# Fitting a Helical Minibinder to the Mixed Surface of PemK

A protein surface that mixes oily and polar groups poses two problems at once: a partner must cover the hydrocarbon closely, and it must supply hydrogen bonds to any polar atoms it buries. The site studied here, on the growth inhibitor PemK from an unclassified Aeromicrobium, was of this kind, with aromatic and aliphatic side chains lying among charges and exposed backbone.

Target sequence: MWFVSSYLLSGGDVKDDRPVVIVQSPRSGITIVIVWARTTDTTMKGILTPAGVLTGLNKEGVFAPRHQHSMDISRLREPVCRYLGHLPEPYLSAVLNEWESR

Starting 76-residue minibinder: NPMTPAEKRLYQLKASLERLLEDPNASVSAAKLPMDIIEAFVELAIEEDPEKREERERASEEVMAKYEEFLKRKAQ

Here is the predicted structure of the unmutated complex.
Amino acid sequence: MWFVSSYLLSGGDVKDDRPVVIVQSPRSGITIVIVWARTTDTTMKGILTPAGVLTGLNKEGVFAPRHQHSMDISRLREPVCRYLGHLPEPYLSAVLNEWESR
Amino acid sequence: NPMTPAEKRLYQLKASLERLLEDPNASVSAAKLPMDIIEAFVELAIEEDPEKREERERASEEVMAKYEEFLKRKAQ
């Protein structure tokens, strides 16, 4: 999980900085990654994840396929981005299974 | 001598992956994505400071060895 500036999430409905999860990794010769942004609107379709120690986040939220964005992975080294750690199971597998079903 | 931006992320990613690989509930598919991201950050870190290439390559080899051990445990 990464906390990213909203200006890296252009092309979507996202206006604020927020957590994202990478759903497509870099490949040979391809440095673009695909991410899903997390929303605290728990009615949105996606993968619901809790608040607290398990996620390190202060509110529950949904990693939503509707909030899909792409960025160059090199942007994730910028000071405006923070690494939040790995998304724990069962949530990581749920996110990846949803990505693969599409 | 200060850590470069990609180097800082590389070590954060490495520490997080090592914790994931020790989780008995971690799946093989869930570990692959972080491995691919680490490999990308190794290349970015070498790009930022080529004089540290060998150190970065050792960090990559160390993580790969732990990942391979993880794959063997999951195959049992």
């Amino acid at each position: 999980m990464w906390f990213v500036s909203s200006y890296l999430l252009s092309g979507g409905d996202v206006k604020d900085d927020r957590p994202v999860v990478i759903v497509q990794s870099p490949r040979s010769g391809i440095t673009i990654v695909i991410v899903w942004a997390r929303t605290t609107d728990t009615t949105m379709k996606g993968i619901l994840t809790p608040a607290g120690v398990l996620t390190g986040l202060n509110k529950e939220g949904v990693f939503a396929p509707r909030h899909q964005h792409s960025m160059d992975i090199s942007r994730l080294r910028e000071p405006v981005c923070r690494y939040l750690g790995h998304l724990p199971e069962p949530y990581l597998s749920a996110v990846l299974n949803e990505w693969e079903s599409r | 001598n200060p850590m470069t931006p990609a180097e800082k992320r590389l070590y954060q990613l490495k520490a997080s992956l090592e914790r994931l690989l020790e989780d008995p509930n971690a799946s093989v598919s869930a570990a692959k994505l972080p491995m691919d991201i680490i490999e990308a950050f190794v290349e970015l870190a070498i790009e930022e400071d080529p004089e540290k290439r060998e150190e970065r390559e050792r960090a990559s080899e160390e993580v790969m060895a732990k990942y391979e051990e993880f794959l063997k445990r999951k195959a049992q």

The structures and binding effects described here were computed by a prediction model, so they are plausible estimates and none was measured.

The binder met PemK mainly through two helices. The first lay along target Trp2, Tyr83 and His86, while the second passed target Leu92, Ile22, Ser25, Ile73 and Arg77. Each variant was made from the incumbent, the best design so far, and compared with it. All mutations were in the binder.

## p.Leu13Met/p.Phe41Tyr

Leu13, in the first helix, lay against target Trp2 and Tyr83, and Phe41, in the second, against target Trp2, Ile73, Leu76 and Arg77. With methionine and tyrosine in their places, the variant came out far behind in the prediction and had no reliable bound structure. A more flexible chain or a hydroxyl in oily surroundings could have been responsible, but the two were not separated.

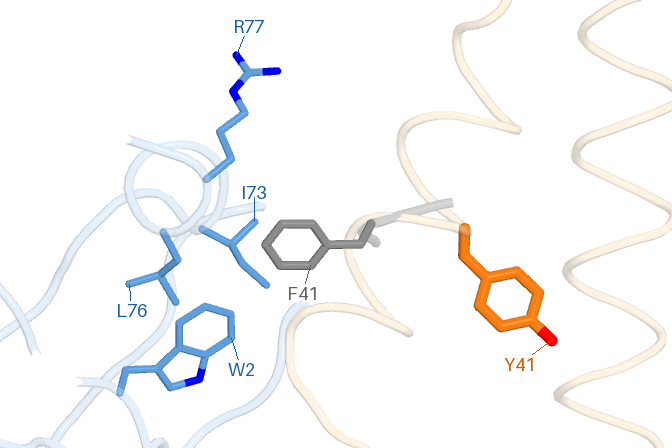
p.Phe41Tyr overlaid on the incumbent's pose near target Trp2, Ile73, Leu76 and Arg77, with the old side chain gray, the new one orange and target residues blue. Throughout, dashed lines are the polar contacts of just the one model drawn; only those that persist from model to model count as bonds in the text.

## p.Ile37Leu

Ile37, in the second helix, touched target Ile22 and Ile73. Its isomer leucine was predicted to diminish binding severely, and the model could not place the binder with confidence. Since only the branch point had moved, the position probably depended on shape as well as hydrophobicity.

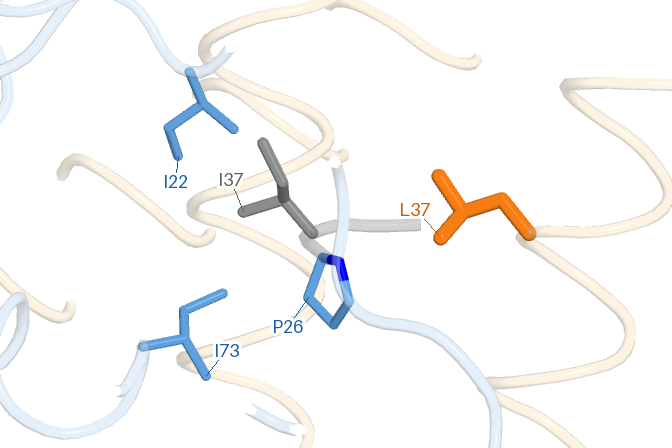
p.Ile37Leu overlaid on the incumbent's pose, with target Ile22, Pro26 and Ile73.

## p.Gln12Arg

Gln12, in the first helix, only grazed target Tyr83. Arginine put the variant far behind in the prediction, with no dependable complex. So light an original contact did not explain the loss.

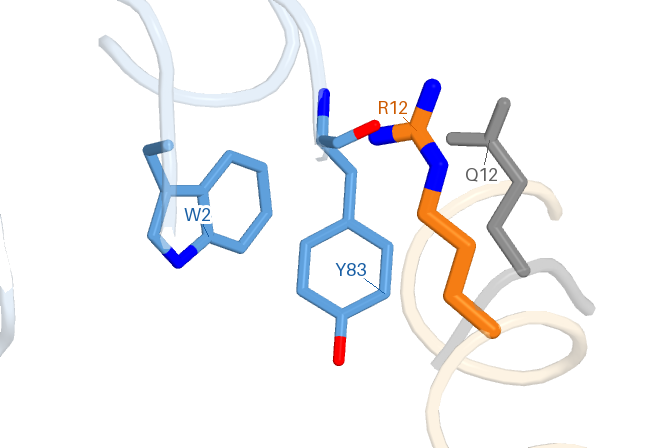
p.Gln12Arg overlaid on the incumbent's pose, beside target Trp2 and Tyr83.

## p.Leu44Ile

Leu44, in the second helix, rested on target Ser74. Predicted binding fell sharply with isoleucine, and the docking became uncertain. Branching next to the backbone suits a helix less well, and may also have changed how the side chain reached the target.

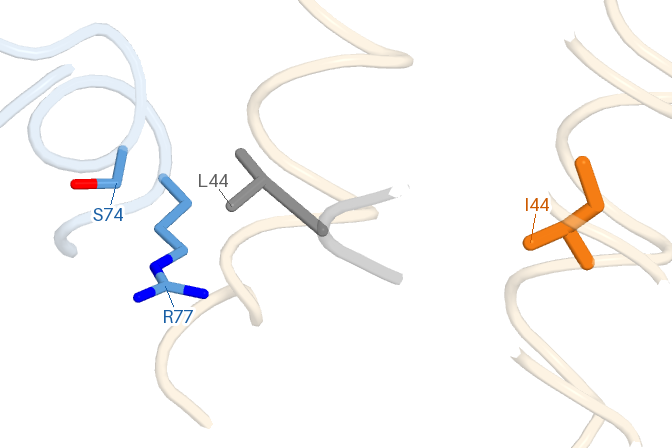
p.Leu44Ile overlaid on the incumbent's pose, near target Ser74 and Arg77.

## p.Arg9Phe/p.Ile37Gly

Arg9, in the first helix, hydrogen-bonded to the backbone of target Leu76, Glu78 and Cys81 and leaned on target Trp2 and Arg77. Ile37 covered target Ile22 and Ile73. The double mutant came out far behind in the prediction, without a credible pose. Phenylalanine has no side-chain donor for backbone carbonyls, and glycine removes packing while loosening a helix, so either could have sufficed.

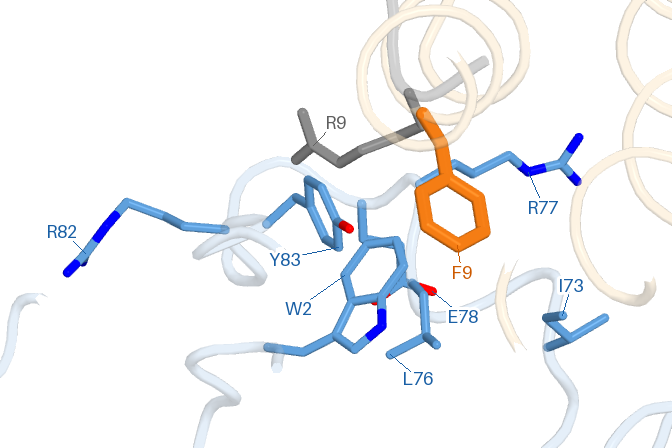
p.Arg9Phe overlaid on the incumbent's pose, among target Trp2, Leu76, Arg77, Glu78 and Tyr83.

## p.Ile37Arg

Here arginine replaced the isoleucine that met target Ile22 and Ile73. It was predicted to diminish binding greatly, and no trustworthy arrangement emerged. A long, charged chain presumably fitted poorly against two aliphatic residues, consistent with the shape requirement suggested by leucine.

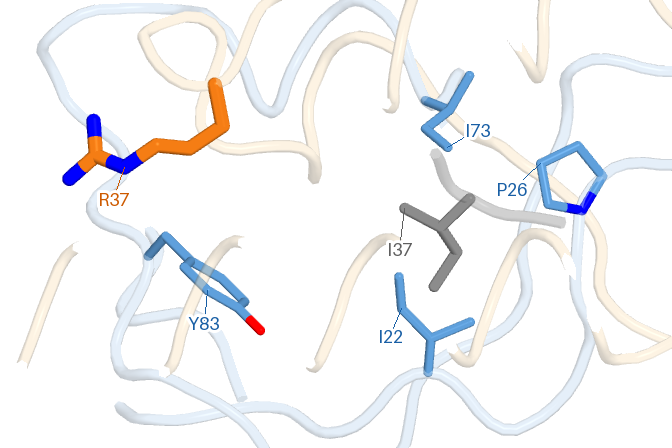
p.Ile37Arg overlaid on the incumbent's pose, with target Ile22, Pro26, Ile73 and Tyr83.

## p.Leu20Gln/p.Phe41Leu

Leu20, in the first helix, contacted target His86, while Phe41 spanned target Trp2, Ile73, Leu76 and Arg77. This pair left the variant far behind in the prediction and its placement unresolved. One mutation made a nonpolar contact polar and the other shrank a broad one; their shares of the loss remained unknown.

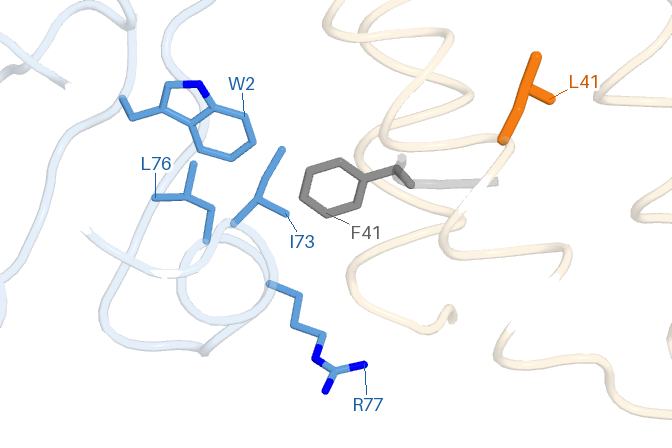
p.Phe41Leu overlaid on the incumbent's pose, facing target Trp2, Ile73, Leu76 and Arg77.

## p.Arg9Asp/p.Phe41Tyr

Aspartate replaced Arg9, the partner of the target backbone at Leu76, Glu78 and Cys81, and tyrosine replaced Phe41 in the neighboring patch. A large drop in binding was predicted, with no convincing complex. A short carboxylate would be ill suited to backbone carbonyls and to target Glu78, although the tyrosine may also have contributed.

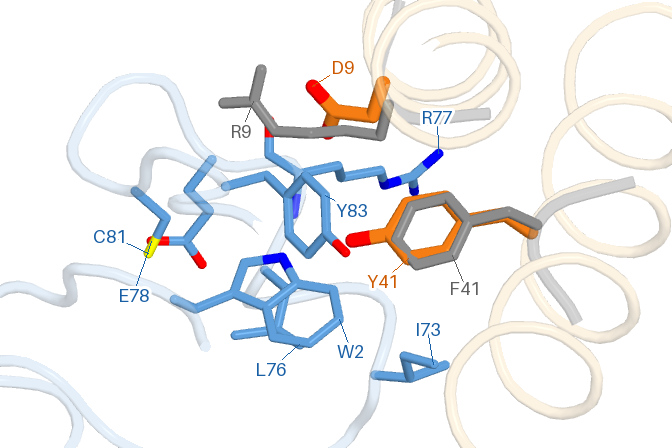
p.Arg9Asp/p.Phe41Tyr, with target Trp2, Ile73, Leu76, Arg77, Glu78 and Cys81.

## p.Pro5Asp

Pro5, near the start of the first helix, lay against target Arg77. The aspartate variant came out far behind in the prediction and could not be docked reliably. Opposite charges alone were evidently not enough; proline's ring or rigidity may have mattered more.

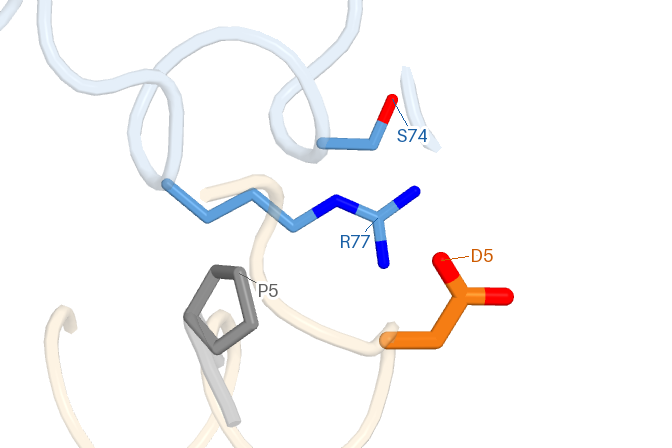
p.Pro5Asp overlaid on the incumbent's pose, near target Ser74 and Arg77.

## p.Ala30Ile

Ala30, early in the second helix, touched target Leu92. Isoleucine was predicted to diminish binding heavily, leaving the pose in doubt. The added bulk may have been hard to accommodate in this particular design, though no contacts were available to show it.

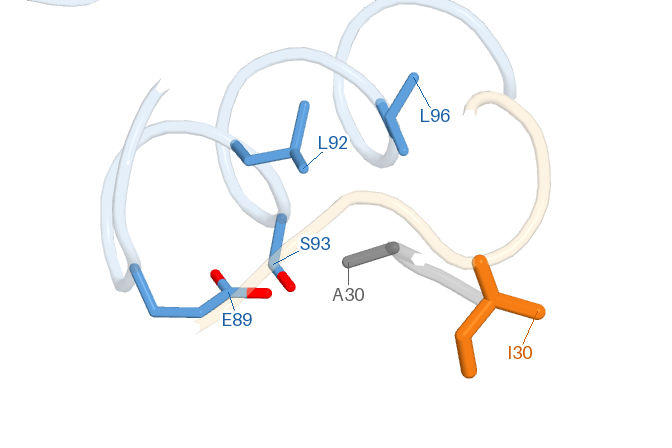
p.Ala30Ile overlaid on the incumbent's pose, with target Glu89, Leu92, Ser93 and Leu96.

## p.Leu33Ala

Leu33, a turn farther along, met target Ile22 and Ser25. Trimming it to alanine left the variant about level in the prediction, and the incumbent stayed. Ala33 merely brushed target Ser25, which suggested that the leucine's contacts had contributed little.

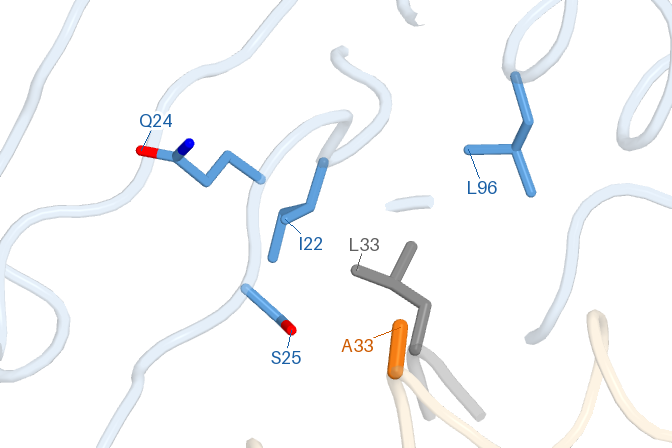
p.Leu33Ala beside target Ile22, Gln24, Ser25 and Leu96.

## p.Phe41Thr

The ring of Phe41, lying on target Trp2, Ile73, Leu76 and Arg77, gave way to threonine. The variant fell far behind in the prediction, with no well-defined binding mode. This single mutation showed the position's own importance: a short, partly polar side chain probably could not fill the space.

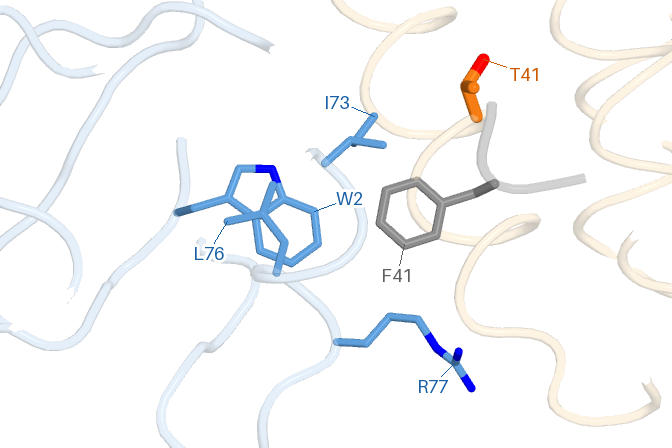
p.Phe41Thr with target Trp2, Ile73, Leu76 and Arg77.

## p.Ser16Leu

Ser16, in the first helix, sat against target Tyr83 and hydrogen-bonded to it and to both the side chain and backbone of target His86. Leucine was predicted to diminish binding drastically, and the model settled on no reliable complex. It removed the hydroxyl and probably crowded a close, polar contact.

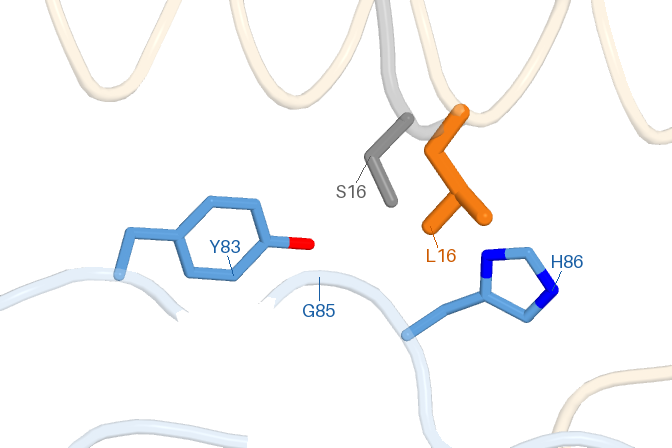
p.Ser16Leu overlaid on the incumbent's pose, near target Tyr83, Gly85 and His86.

## p.Ser29Arg/p.Pro34Tyr

Both mutations lay early in the second helix, where Ser29 scarcely reached target Leu96 and Pro34 had no consistent partner. Together they were predicted to boost binding, and the variant became the incumbent.

Arg29 lay along target Leu96 and Glu100, hydrogen-bonded to target Asn97 and formed a salt bridge with Glu100. Tyr34 settled against target His86. Elsewhere, binder Ser16 gained packing with His86 and binder Leu33 with Leu96, while binder Ser27 lost its hydrogen bond to target Glu89.

Arginine seemed suited to this edge of the site because it offers a hydrocarbon stem for leucine and a charged tip for glutamate. Tyrosine supplied a ring, and removing proline may have steadied the helix. Neither mutation was tested alone, so the credit belonged to the pair.

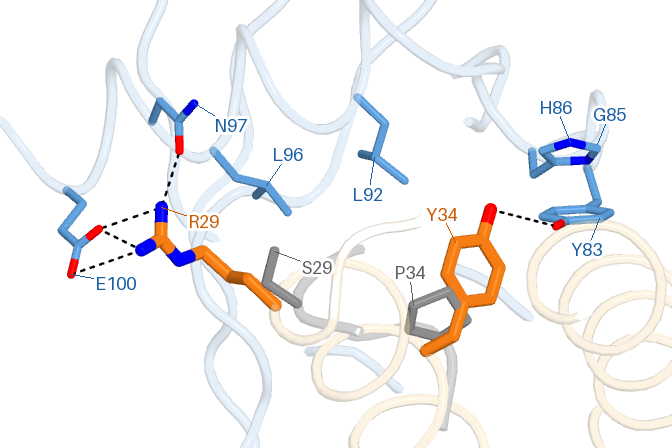
p.Ser29Arg/p.Pro34Tyr with target His86, Leu92, Leu96, Asn97 and Glu100.

## p.Ala30Ile with Arg29 and Tyr34 present

Ala30, still touching target Leu92, was again changed to isoleucine. This time the variant came out ahead in the prediction and took over as incumbent, carrying all three mutations.

Ile30 kept the same partner, and the contact changes appeared in the first helix. Binder Lys8 gained packing and a salt bridge with target Glu78. Binder Arg9 picked up target Arg82 but lost its contact with Arg77 and its bond to the Glu78 backbone, and binder Ser16 no longer packed against target His86.

These distant changes suggested a small shift of the whole binder. The new neighbors may have let isoleucine cover Leu92 more fully, but the contacts did not establish why the same mutation had opposite effects in the two designs.

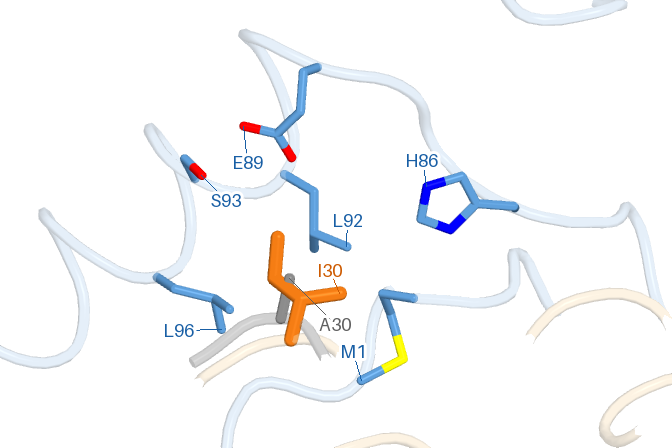
p.Ala30Ile among target His86, Glu89, Leu92, Ser93 and Leu96.

## p.Phe41Lys

In the new incumbent, Phe41 contacted target Ile73, Leu76 and Arg77. Lysine was predicted to diminish binding steeply, and confidence in the pose was lost. It had length, but would have brought a positive charge into a largely nonpolar patch beside an arginine.

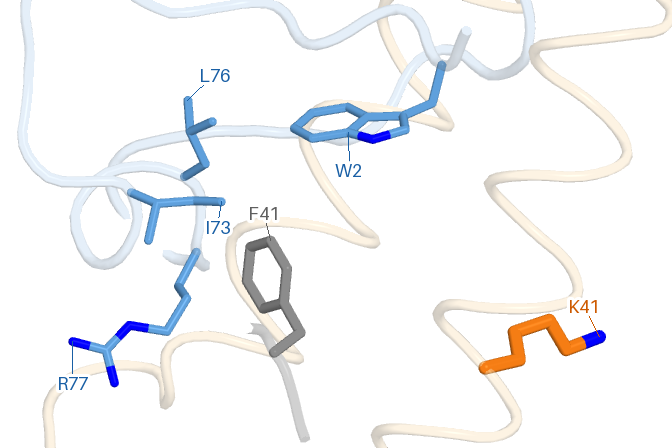
p.Phe41Lys overlaid on the incumbent's pose, with target Trp2, Ile73, Leu76 and Arg77.

## p.Gln12Arg/p.Leu44Ile

Gln12 now rested on target Tyr83, and Leu44 on target Ile73 and Ser74. The double mutant came out behind in the prediction, so it was not kept.

Arg12 stayed on Tyr83 and added a hydrogen bond to its backbone, while Ile44 kept Ser74 but exchanged Ile73 for Arg77. Binder Arg9 gained contacts with target Arg77 and Glu78, and binder Ile37 with Ile73, whereas binder Lys8 lost its packing on Glu78. Extra contacts thus did not guarantee improvement. Each mutation alone had cost the starting design its pose, so the survival of one here hinted at a more tolerant incumbent.

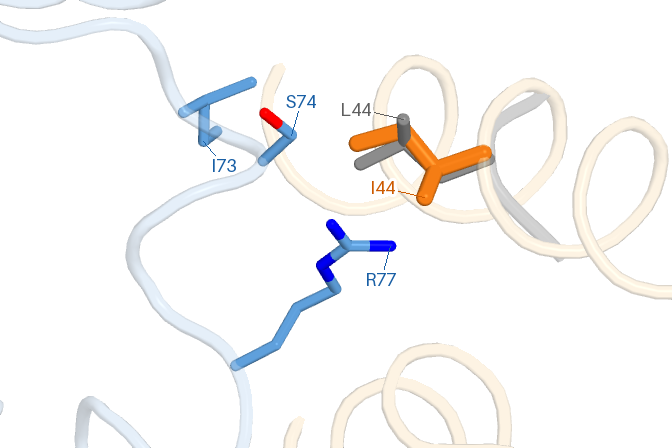
p.Leu44Ile with target Ile73, Ser74 and Arg77.

## p.Phe41Met

Methionine replaced the ring that met target Ile73, Leu76 and Arg77. Predicted binding was essentially unchanged, and the incumbent was retained. Met41 kept only the Arg77 contact. Set beside threonine and lysine, this suggested that a sizeable, uncharged side chain mattered more than aromaticity, at least in this background.

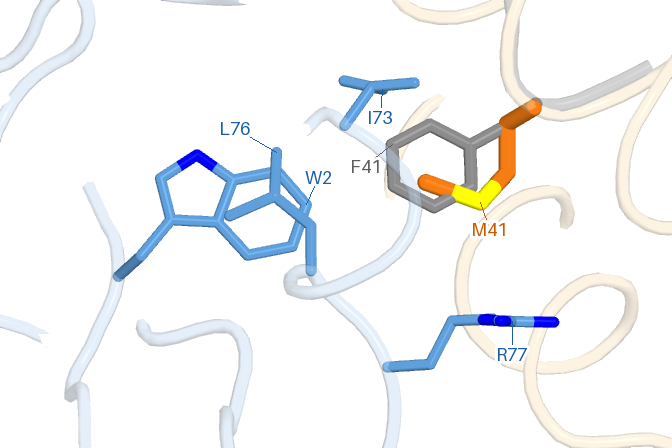
p.Phe41Met with target Trp2, Ile73, Leu76 and Arg77.

## p.Tyr34Trp

In the incumbent, Tyr34 both lay against target His86 and hydrogen-bonded to it. Tryptophan came out far behind in the prediction. Trp34 touched target Tyr83 and His86, and binder Ala6 reached target Arg77, but the hydrogen bond at position 34 was gone. The larger ring apparently could not compensate for the hydroxyl, and may have disturbed the fit.

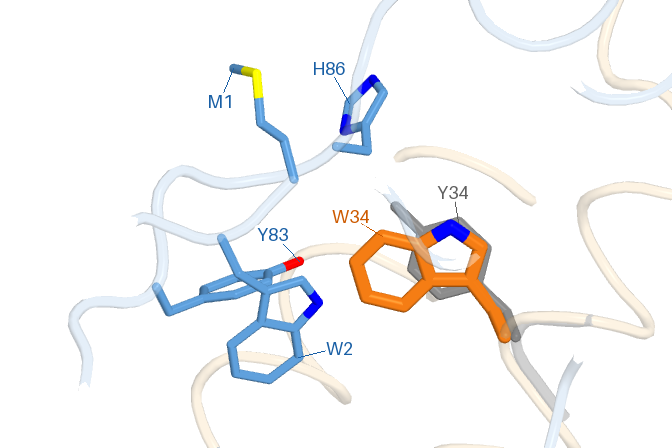
p.Tyr34Trp with target Met1, Trp2, Tyr83 and His86.

## The resulting design, p.Ser29Arg/p.Ala30Ile/p.Pro34Tyr

The best design overall carried these three mutations, all early in the second helix. It came out far ahead of the starting design in the prediction, and its interface was modelled with confidence.

Final sequence: NPMTPAEKRLYQLKASLERLLEDPNASVRIAKLYMDIIEAFVELAIEEDPEKREERERASEEVMAKYEEFLKRKAQ

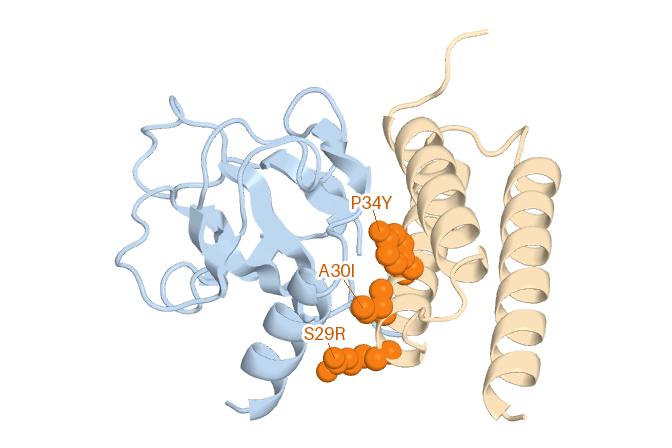
The whole final complex, with the target pale blue, the binder pale orange and the side chains that differ from the start as orange spheres.

## What PemK asked of a binder

The predictions favored a closely fitted nonpolar center: isoleucine at binder position 37, against target Trp2 and Ile22; phenylalanine or methionine at 41, near target Arg77; and leucine at 44, on target Ile73 and Ser74. Binder Leu33 was more dispensable, at least in the starting design.

Along the first helix, they favored keeping Pro5, Gln12 and the small hydroxyl of Ser16, the last two facing target Tyr83. Arg9, bonded to the target backbone, and Leu13, on target Trp2 and Tyr83, also looked worth keeping, although both were changed only in double mutants.

The gains came around target His86 and the helix bearing Leu92 to Glu100. There the predictions favored Arg29 together with Tyr34, and Ile30 only once that pair was present. They disfavored charge at 37 or 41, threonine at 41, leucine at 16, tryptophan at 34, and even swaps between leucine and isoleucine at 37 and 44.